# Reading an antibody interface with acyl carrier protein

The starting design is an antibody Fv modelled against an alphaproteobacterial acyl carrier protein. Its heavy chain covers the end of a target helix and the adjoining loop, while its light chain meets neighbouring helices. All structures and outcomes here are computed, so experiments could tell a different story.

Target: MDKASVTQELTEIFEDVMDLDEVTLEDGTTANDIEEWDSLSHVRLIIAIERHYGIKFSNAEIESLKQFGDIVALVLTKAA

Starting design: VH: EVHLVESGGALVKPGGSLKLSCAASGFTSTPNIMSWVRQTPDKRLEWVATIWYDESQKYYPDSVKGQFTISRDNAKNTLYLQMSSLKSEDTAMYYCSIEDYGRMAYWGQGTSVTVSS VL: DVLMTQTPLSLPVSLGDQASISCKSSQSLDDIYIFSDLEWYLQKPGQSPKLLVYKISKRASGVPDRFSGSGSGTDFTLKISRVEAEDLGTYYCFQNSDEPSAFGGGTKLEIK

Predicted starting complex, target first:
């Protein structure tokens, strides 16, 4: 599993959760950059990612996520 | 080519036990989420177990909770279902499936379990 | 638990007819656990089930455009615009939005 494939998969999940089309997500993208990305949709996003990869994030891991690139890195660490 | 092959189905007496296997091949990486679905003789489908890649989550409906145990061996890409205290209502064709984006995109051909005196 | 009720149980058709299958959930599927993932599966005789539609209206790879899914809340529909012989079999809806996941009871699409 590599960064490009995880980025593509996470982008698709993000689009589904936020009900958006053709979003471009960069490592530095944050909730401040995307209106639809708020505290509720962030929880929905995390649950959707966990369910997609079949991995559980700890509360500490979730709290450490500040930008999209942090999510990519966490998935690369914990997923197949 | 993705293939799922179930095995271990048999005729067993009520109260008996049986372990089903599902071998997954043709995937580039270990499947994320795997499930068992059964089809009873009346053609109804019932989801019976799901397991996550990291095995942190195992889910069952109340109808089989405490009776069935799902497990997996990621090194072998193999899914298992341990069934105990089998009853006649457990008679079914048992399919394994692999989820893709939360949906069961890949199914095996099934293995038949019959519970009868 | 979110239960799924399909109607009709049997749907006799002539080839070329439009077919419509209904699935109703016992609770709204909008935002139960983040996902409204209502799916449709076809099981042809002697085969395992095969995914046709996911997320209510998205066709799986290789599924012809004569299949269309629609609906929201508790009411969902699968339509086949012109039934072909390869479409015969049993159709199941499935909700994977709330544990425990549940299938509908099935609708057998058959000739006449």
């Amino acid at each position: 599993m590599d960064k490009a494939s995880v980025t593509q998969e996470l982008t698709e999940i993000f689009e589904d959760v936020m009900d958006l089309d053709e979003v471009t997500l960069e490592d530095g993208t944050t909730a401040n950059d995307i209106e639809e990305w708020d505290s509720l949709s962030h929880v929905r996003l995390i649950i959707a990612i966990e369910r997609h990869y079949g991995i559980k994030f700890s509360n500490a891991e979730i709290e450490s996520l500040k930008q999209f690139g942090d999510i990519v890195a966490l998935v690369l660490t914990k997923a197949a | 080519e993705v293939h799922l092959v179930e095995s271990g189905g048999a005729l067993v007496k009520p109260g008996g036990s049986l372990k089903l296997s599902c071998a997954a091949s043709g995937f580039t990486s270990t499947p994320n989420i795997m499930s068992w679905v059964r089809q009873t003789p009346d053609k109804r489908l019932e989801w019976v177990a799901t397991i996550w890649y990291d095995e942190s989550q195992k889910y069952y409906p109340d109808s089989v909770k405490g009776q069935f145990t799902i497990s997996r061996d990621n090194a072998k890409n193999t899914l298992y279902l341990q069934m105990s205290s089998l009853k006649s209502e457990d008679t079914a064709m048992y399919y394994c499936s692999i989820e893709d984006y939360g949906r069961m995109a890949y199914w095996g051909q099934g293995t038949s379990v019959t519970v009868s005196s | 638990d979110v239960l799924m009720t399909q109607t009709p149980l049997s749907l006799p058709v002539s080839l070329g007819d439009q077919a419509s299958i209904s699935c109703k959930s016992s609770q709204s599927l909008d935002d139960i656990y983040i996902f409204s993932d209502l799916e449709w599966y076809l099981q042809k005789p002697g085969q395992s089930p095969k995914l046709l539609v996911y997320k209510i209206s998205k066709r799986a790879s290789g599924v012809p455009d004569r299949f269309s899914g629609s609906g929201s809340g508790t009411d969902f529909t699968l339509k086949i615009s012109r039934v072909e012989a390869e479409d015969l079999g049993t159709y199941y809806c499935f909700q994977n939005s709330d544990e425990p996941s549940a299938f509908g009871g099935g609708t057998k699409l058959e000739i006449k």

Numbering runs sequentially along each chain. Heavy-chain CDR-H1 and CDR-H2 gather around target Glu50 to Lys56, and heavy-chain Tyr101 reaches target Glu12, Ile13 and His52. Light-chain Lys55 and Lys58 pair with target Asp16. Each mutant is compared with the baseline, the best design so far.

## CDR-L1 and CDR-H2

What happens to binding if we change light-chain aspartate 31 to threonine? Predicted binding is roughly unchanged. The aspartate only grazes target Arg44, and threonine makes no lasting contact. Light-chain Phe35 also leaves target Arg51, apparently at little cost. The baseline stands.

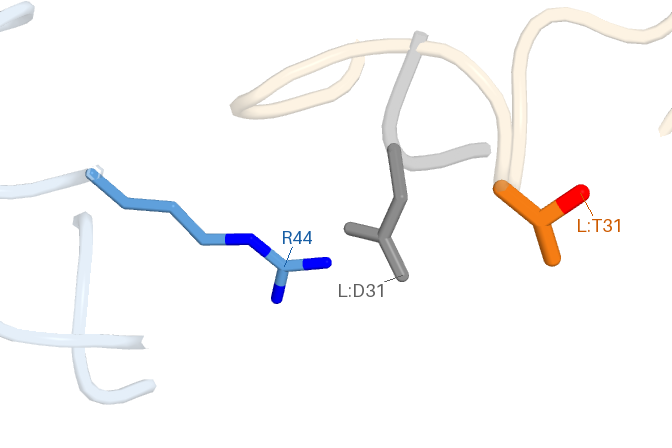
Light-chain aspartate 31 to threonine near target Arg44, with the old side chain gray, the new one orange and the target blue. In every panel, a dashed line is a polar contact in that particular model; the text follows the consensus of the predictions, so the two can differ.

Is heavy-chain aspartate 54 to threonine positive, negative or neutral for affinity? Strongly negative, the model predicts. The aspartate packs against target Ile55 and hydrogen-bonds to the backbone of target Lys56. Threonine keeps a backbone-to-backbone bond with target Gly54, but its other hydrogen bond goes to that glycine too. It may be too short to reach along the loop.

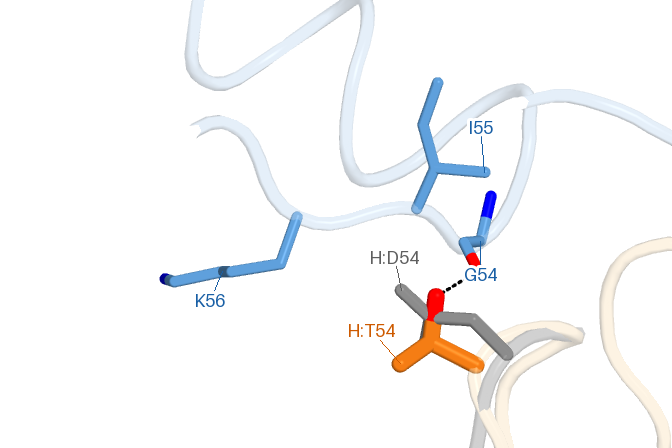
Heavy-chain aspartate 54 to threonine beside target Gly54, Ile55 and Lys56.

If we change heavy-chain aspartate 54 to tryptophan, do we lose affinity? Yes, predicted affinity falls sharply. The mutant cannot be placed reliably on the target, so its contacts are unknown. A bulky ring is plausibly a poor substitute for a small hydrogen-bond acceptor.

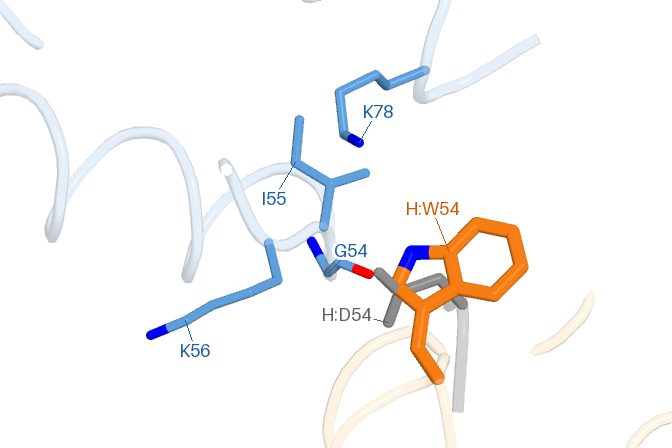
Heavy-chain aspartate 54 to tryptophan with target Gly54, Ile55, Lys56 and Lys78.

How does heavy-chain tryptophan 52 to phenylalanine compare with the baseline? It falls short in predicted affinity. Tryptophan spans target Glu50, Arg51, Gly54, Ile55 and Lys56, whereas the smaller ring misses Glu50. Heavy-chain Asp54 also loses its hold on target Ile55 and Lys56, and new contacts elsewhere do not compensate. The larger ring may help position its own loop.

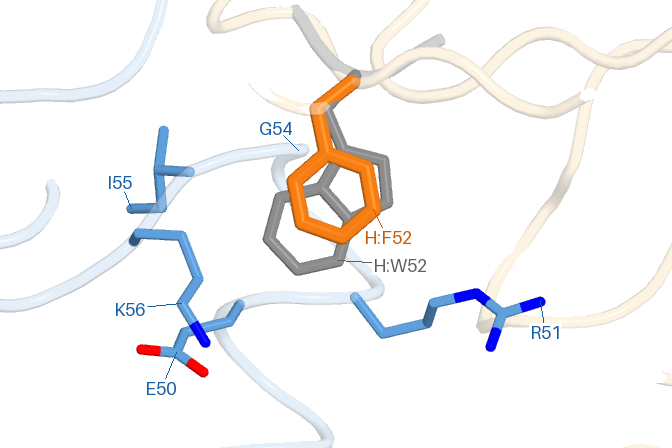
Heavy-chain tryptophan 52 to phenylalanine against target Glu50, Arg51 and Gly54 to Lys56.

## The helix end and the CDR-L1 edge

What about heavy-chain isoleucine 33 to tryptophan? It greatly impairs predicted binding. Isoleucine rests on target Arg51 and Gly54, while the mutant finds no dependable arrangement. There is probably too little room for an indole ring here.

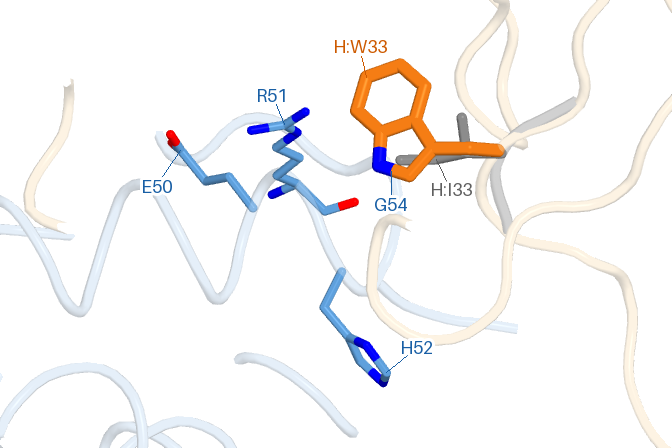
Heavy-chain isoleucine 33 to tryptophan, overlaid on the earlier pose near target Glu50, Arg51, His52 and Gly54.

What happens if we go with light-chain aspartate 31 to glutamine? Very little, according to the prediction. The faint touch on target Arg44 disappears and nothing steady replaces it. Since threonine behaves similarly, this peripheral charge seems dispensable. We keep the baseline.

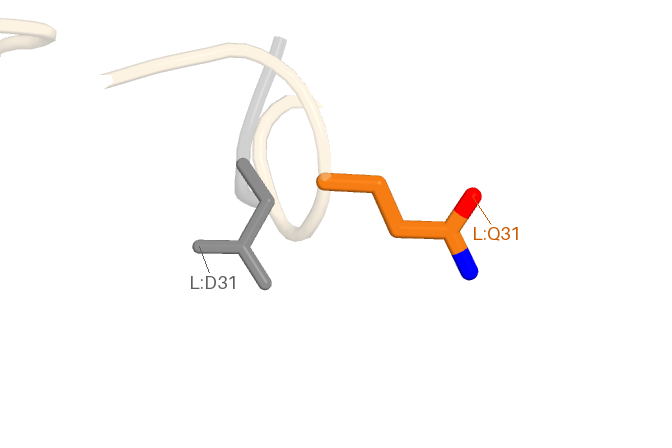
Light-chain aspartate 31 to glutamine, with the old binder overlaid on the new pose and no target residue close enough to draw.

How would you rate heavy-chain aspartate 54 to asparagine? Strongly negative for predicted affinity. Despite its similar shape, asparagine retains no steady contact with target Gly54, Ile55 or Lys56. Neighbouring heavy-chain Tyr53 also loses its backbone bond to target Gly54 and its packing on target Ala79. Size alone is evidently not enough, which suggests that the charged carboxylate anchors this loop.

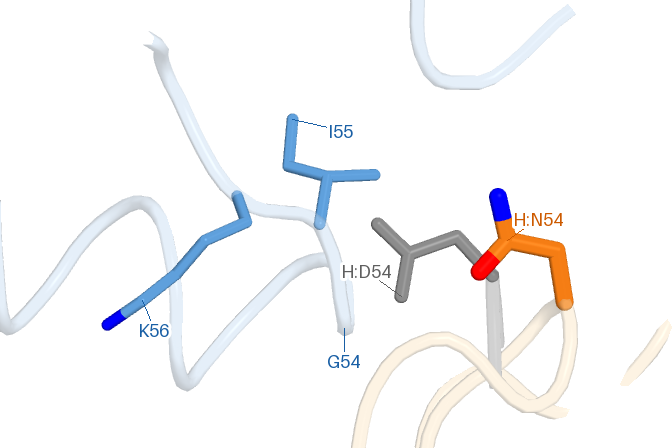
Heavy-chain aspartate 54 to asparagine beside target Gly54, Ile55 and Lys56.

Do we lose affinity by changing heavy-chain asparagine 32 to aspartate? Yes, the computed loss is large. Asparagine packs on target His52 and Tyr53 and hydrogen-bonds to the His52 backbone; the mutant has no trustworthy pose. Carbonyl oxygens exposed at a helix end would plausibly suit an amide better than a negative charge.

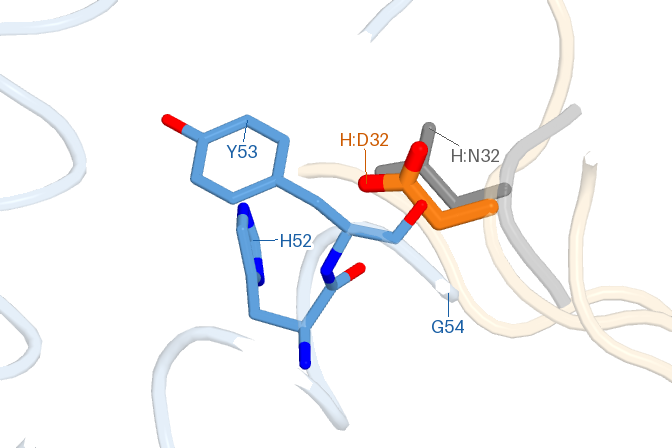
Heavy-chain asparagine 32 to aspartate, overlaid on the earlier pose near target His52, Tyr53 and Gly54.

## Target Asp16 and the stretch from Arg51 to Lys56

Where does light-chain lysine 58 to leucine stand against the baseline? Far below it in predicted affinity. Lysine forms a salt bridge with target Asp16, which leucine cannot do, and the modelled complex becomes uncertain. This acidic patch appears to want a positive partner.

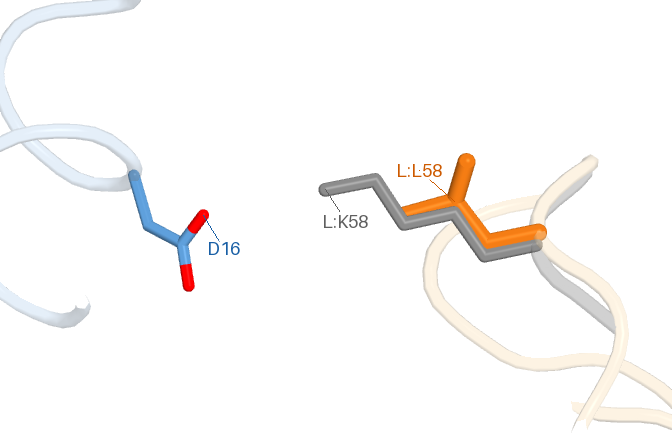
Light-chain lysine 58 to leucine, overlaid on the earlier pose near target Asp16.

And heavy-chain isoleucine 33 to valine? It greatly improves predicted binding. Where isoleucine packs on target Arg51 and Gly54, valine only brushes these residues and His52. The gains lie elsewhere: heavy-chain Tyr101 adds packing on target Glu9 and a hydrogen bond from its backbone to target His52, while light-chain Lys55 bonds to the backbone of target Asp16.

Removing one carbon may let the whole antibody settle more snugly, which would also fit the result with tryptophan. This mutant becomes the baseline, and Val33 is carried forward.

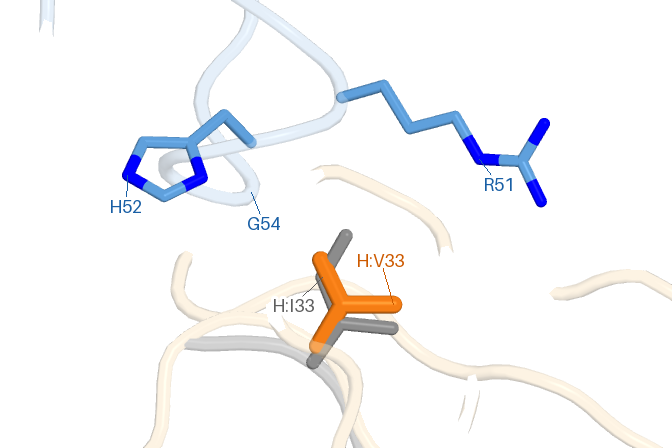
Heavy-chain isoleucine 33 to valine beside target Arg51, His52 and Gly54.

What happens to binding with heavy-chain aspartate 54 to phenylalanine? It is predicted to become much weaker, and no convincing pose emerges. The ring offers no side-chain hydrogen bond to replace the one aspartate makes to the backbone of target Lys56, a likely reason for the loss.

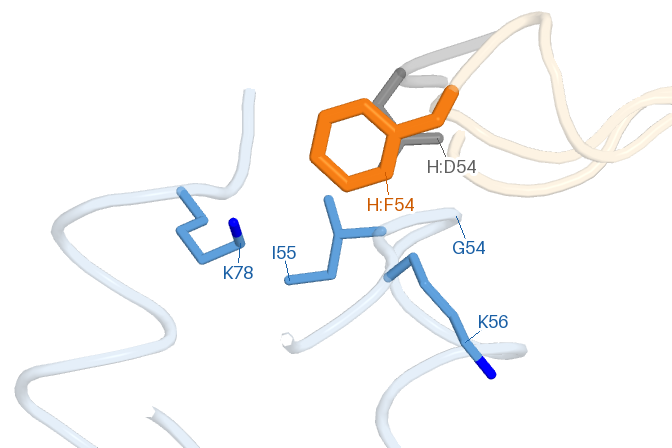
Heavy-chain aspartate 54 to phenylalanine, overlaid on the earlier pose near target Gly54, Ile55, Lys56 and Lys78.

Is heavy-chain asparagine 32 to glutamine positive, negative or neutral? Most likely neutral for predicted affinity. Glutamine gives up the bond to the target His52 backbone and only skims target His52 and Tyr53. Heavy-chain Tyr53 loses packing on target Ala79 and Ala80, but heavy-chain Pro31 gains target Met1, Tyr53 and Ile55, perhaps balancing the losses. Aspartate's problem at position 32 therefore looks more like charge than a missing bond. The baseline keeps asparagine.

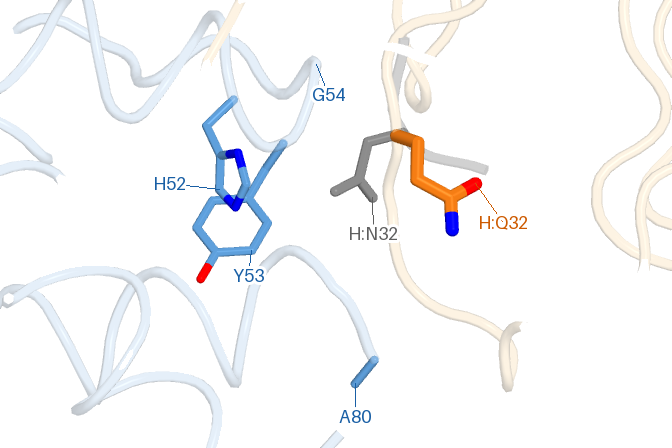
Heavy-chain asparagine 32 to glutamine near target His52, Tyr53, Gly54 and Ala80.

If we change heavy-chain aspartate 54 to isoleucine, does affinity drop? Yes, steeply in the prediction. Isoleucine keeps the backbone bond with target Gly54 and packs on target Ile55 and Lys56, but the hydrogen bond to the Lys56 backbone is gone. Heavy-chain Tyr53 also slips off target Ala79. Nonpolar packing apparently cannot do the carboxylate's job.

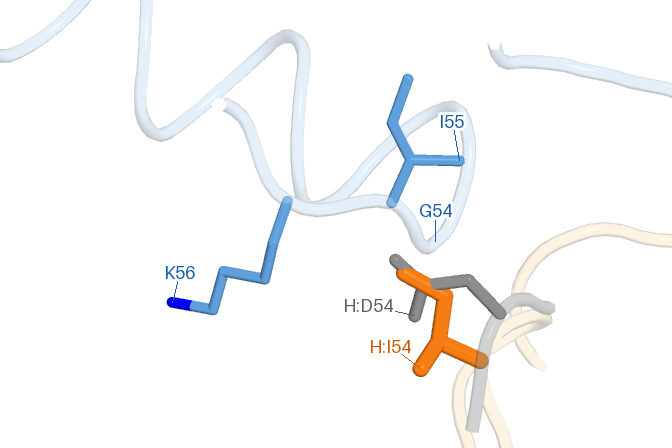
Heavy-chain aspartate 54 to isoleucine against target Gly54, Ile55 and Lys56.

## CDR-H3 and CDR-H1

How does heavy-chain tyrosine 101 to isoleucine measure up? Its predicted affinity is below the baseline's. Isoleucine preserves the contacts with target Ile13 and His52, but loses the packing on target Glu9 and Glu12 and the hydrogen bond to Glu12. The salt bridge to target Asp16 also shifts from light-chain Lys55 to Lys58. Tyrosine's long ring and polar tip seem better suited to this partly acidic surface.

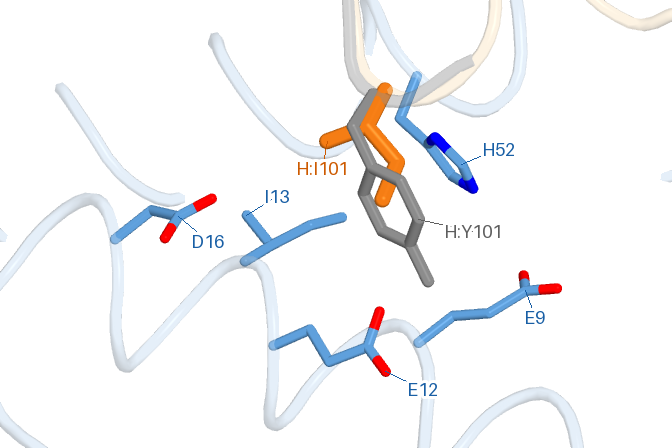
Heavy-chain tyrosine 101 to isoleucine among target Glu9, Glu12, Ile13, Asp16 and His52.

What does heavy-chain proline 31 to alanine do to binding? It improves it, by the model's estimate. Proline has no steady contact in the baseline, whereas alanine packs on target Tyr53 and Ala79. Heavy-chain Asn32 trades its earlier contacts for a backbone-to-backbone bond with target Tyr53. Heavy-chain Ser29 reaches target Met1, and heavy-chain Val33 settles on target Arg51. Removing proline's ring probably frees the loop to follow the target's surface. Ala31 joins the baseline.

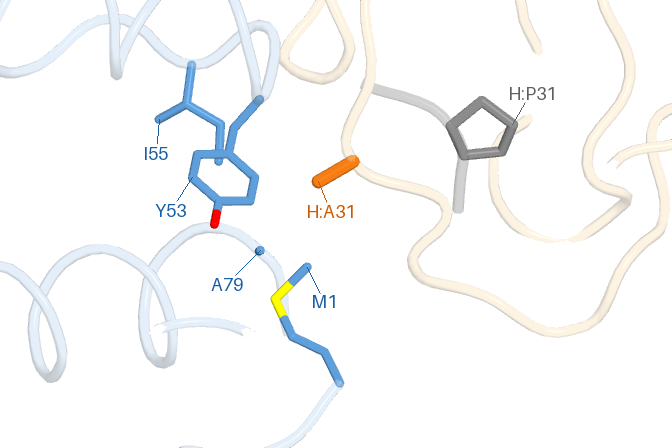
Heavy-chain proline 31 to alanine near target Met1, Tyr53, Ile55 and Ala79, with the old binder overlaid on the new pose.

## The whole interface

The best design carries two heavy-chain mutations, isoleucine 33 to valine and proline 31 to alanine. Its interface is confidently modelled, and its predicted binding is far better than the starting design's.

Final design: VH: EVHLVESGGALVKPGGSLKLSCAASGFTSTANVMSWVRQTPDKRLEWVATIWYDESQKYYPDSVKGQFTISRDNAKNTLYLQMSSLKSEDTAMYYCSIEDYGRMAYWGQGTSVTVSS VL: DVLMTQTPLSLPVSLGDQASISCKSSQSLDDIYIFSDLEWYLQKPGQSPKLLVYKISKRASGVPDRFSGSGSGTDFTLKISRVEAEDLGTYYCFQNSDEPSAFGGGTKLEIK

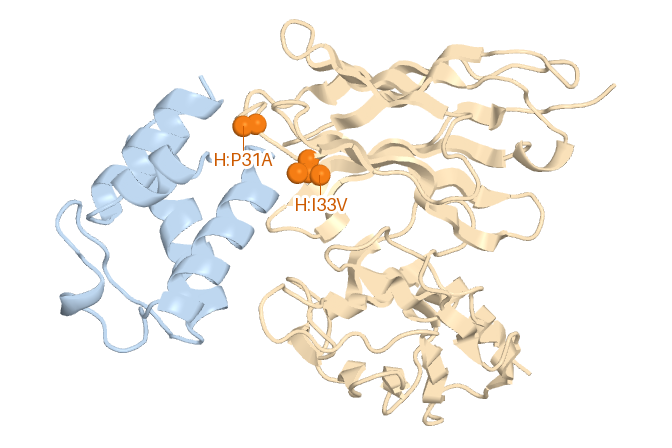
The final complex, with the target pale blue, the binder pale orange and the changed side chains as orange spheres.

So what does this target want? Along target Glu50 to Lys56, the predictions favor a broad tryptophan at heavy-chain 52 and specifically aspartate at heavy-chain 54, with heavy-chain Tyr53 bonding to the target backbone between them. In CDR-H1 they favor small side chains, alanine at 31 and valine at 33, with a neutral amide at 32. Heavy-chain 101 does better with tyrosine, which reaches target Glu12.

The model also favors complementary charges. In the final design, target Asp16 pairs with light-chain Lys55 and Lys58 and heavy-chain Arg103, while target Arg51 meets heavy-chain Glu99 and light-chain Asn96. Of these binder positions, only Lys58 is probed by mutation. Light-chain 31 tolerates both polar replacements tried.

The predictions argue against bulk at heavy-chain 33, negative charge at heavy-chain 32, trimming the rings at heavy-chain 52 or 101, and removing the charge from heavy-chain Asp54 or light-chain Lys58.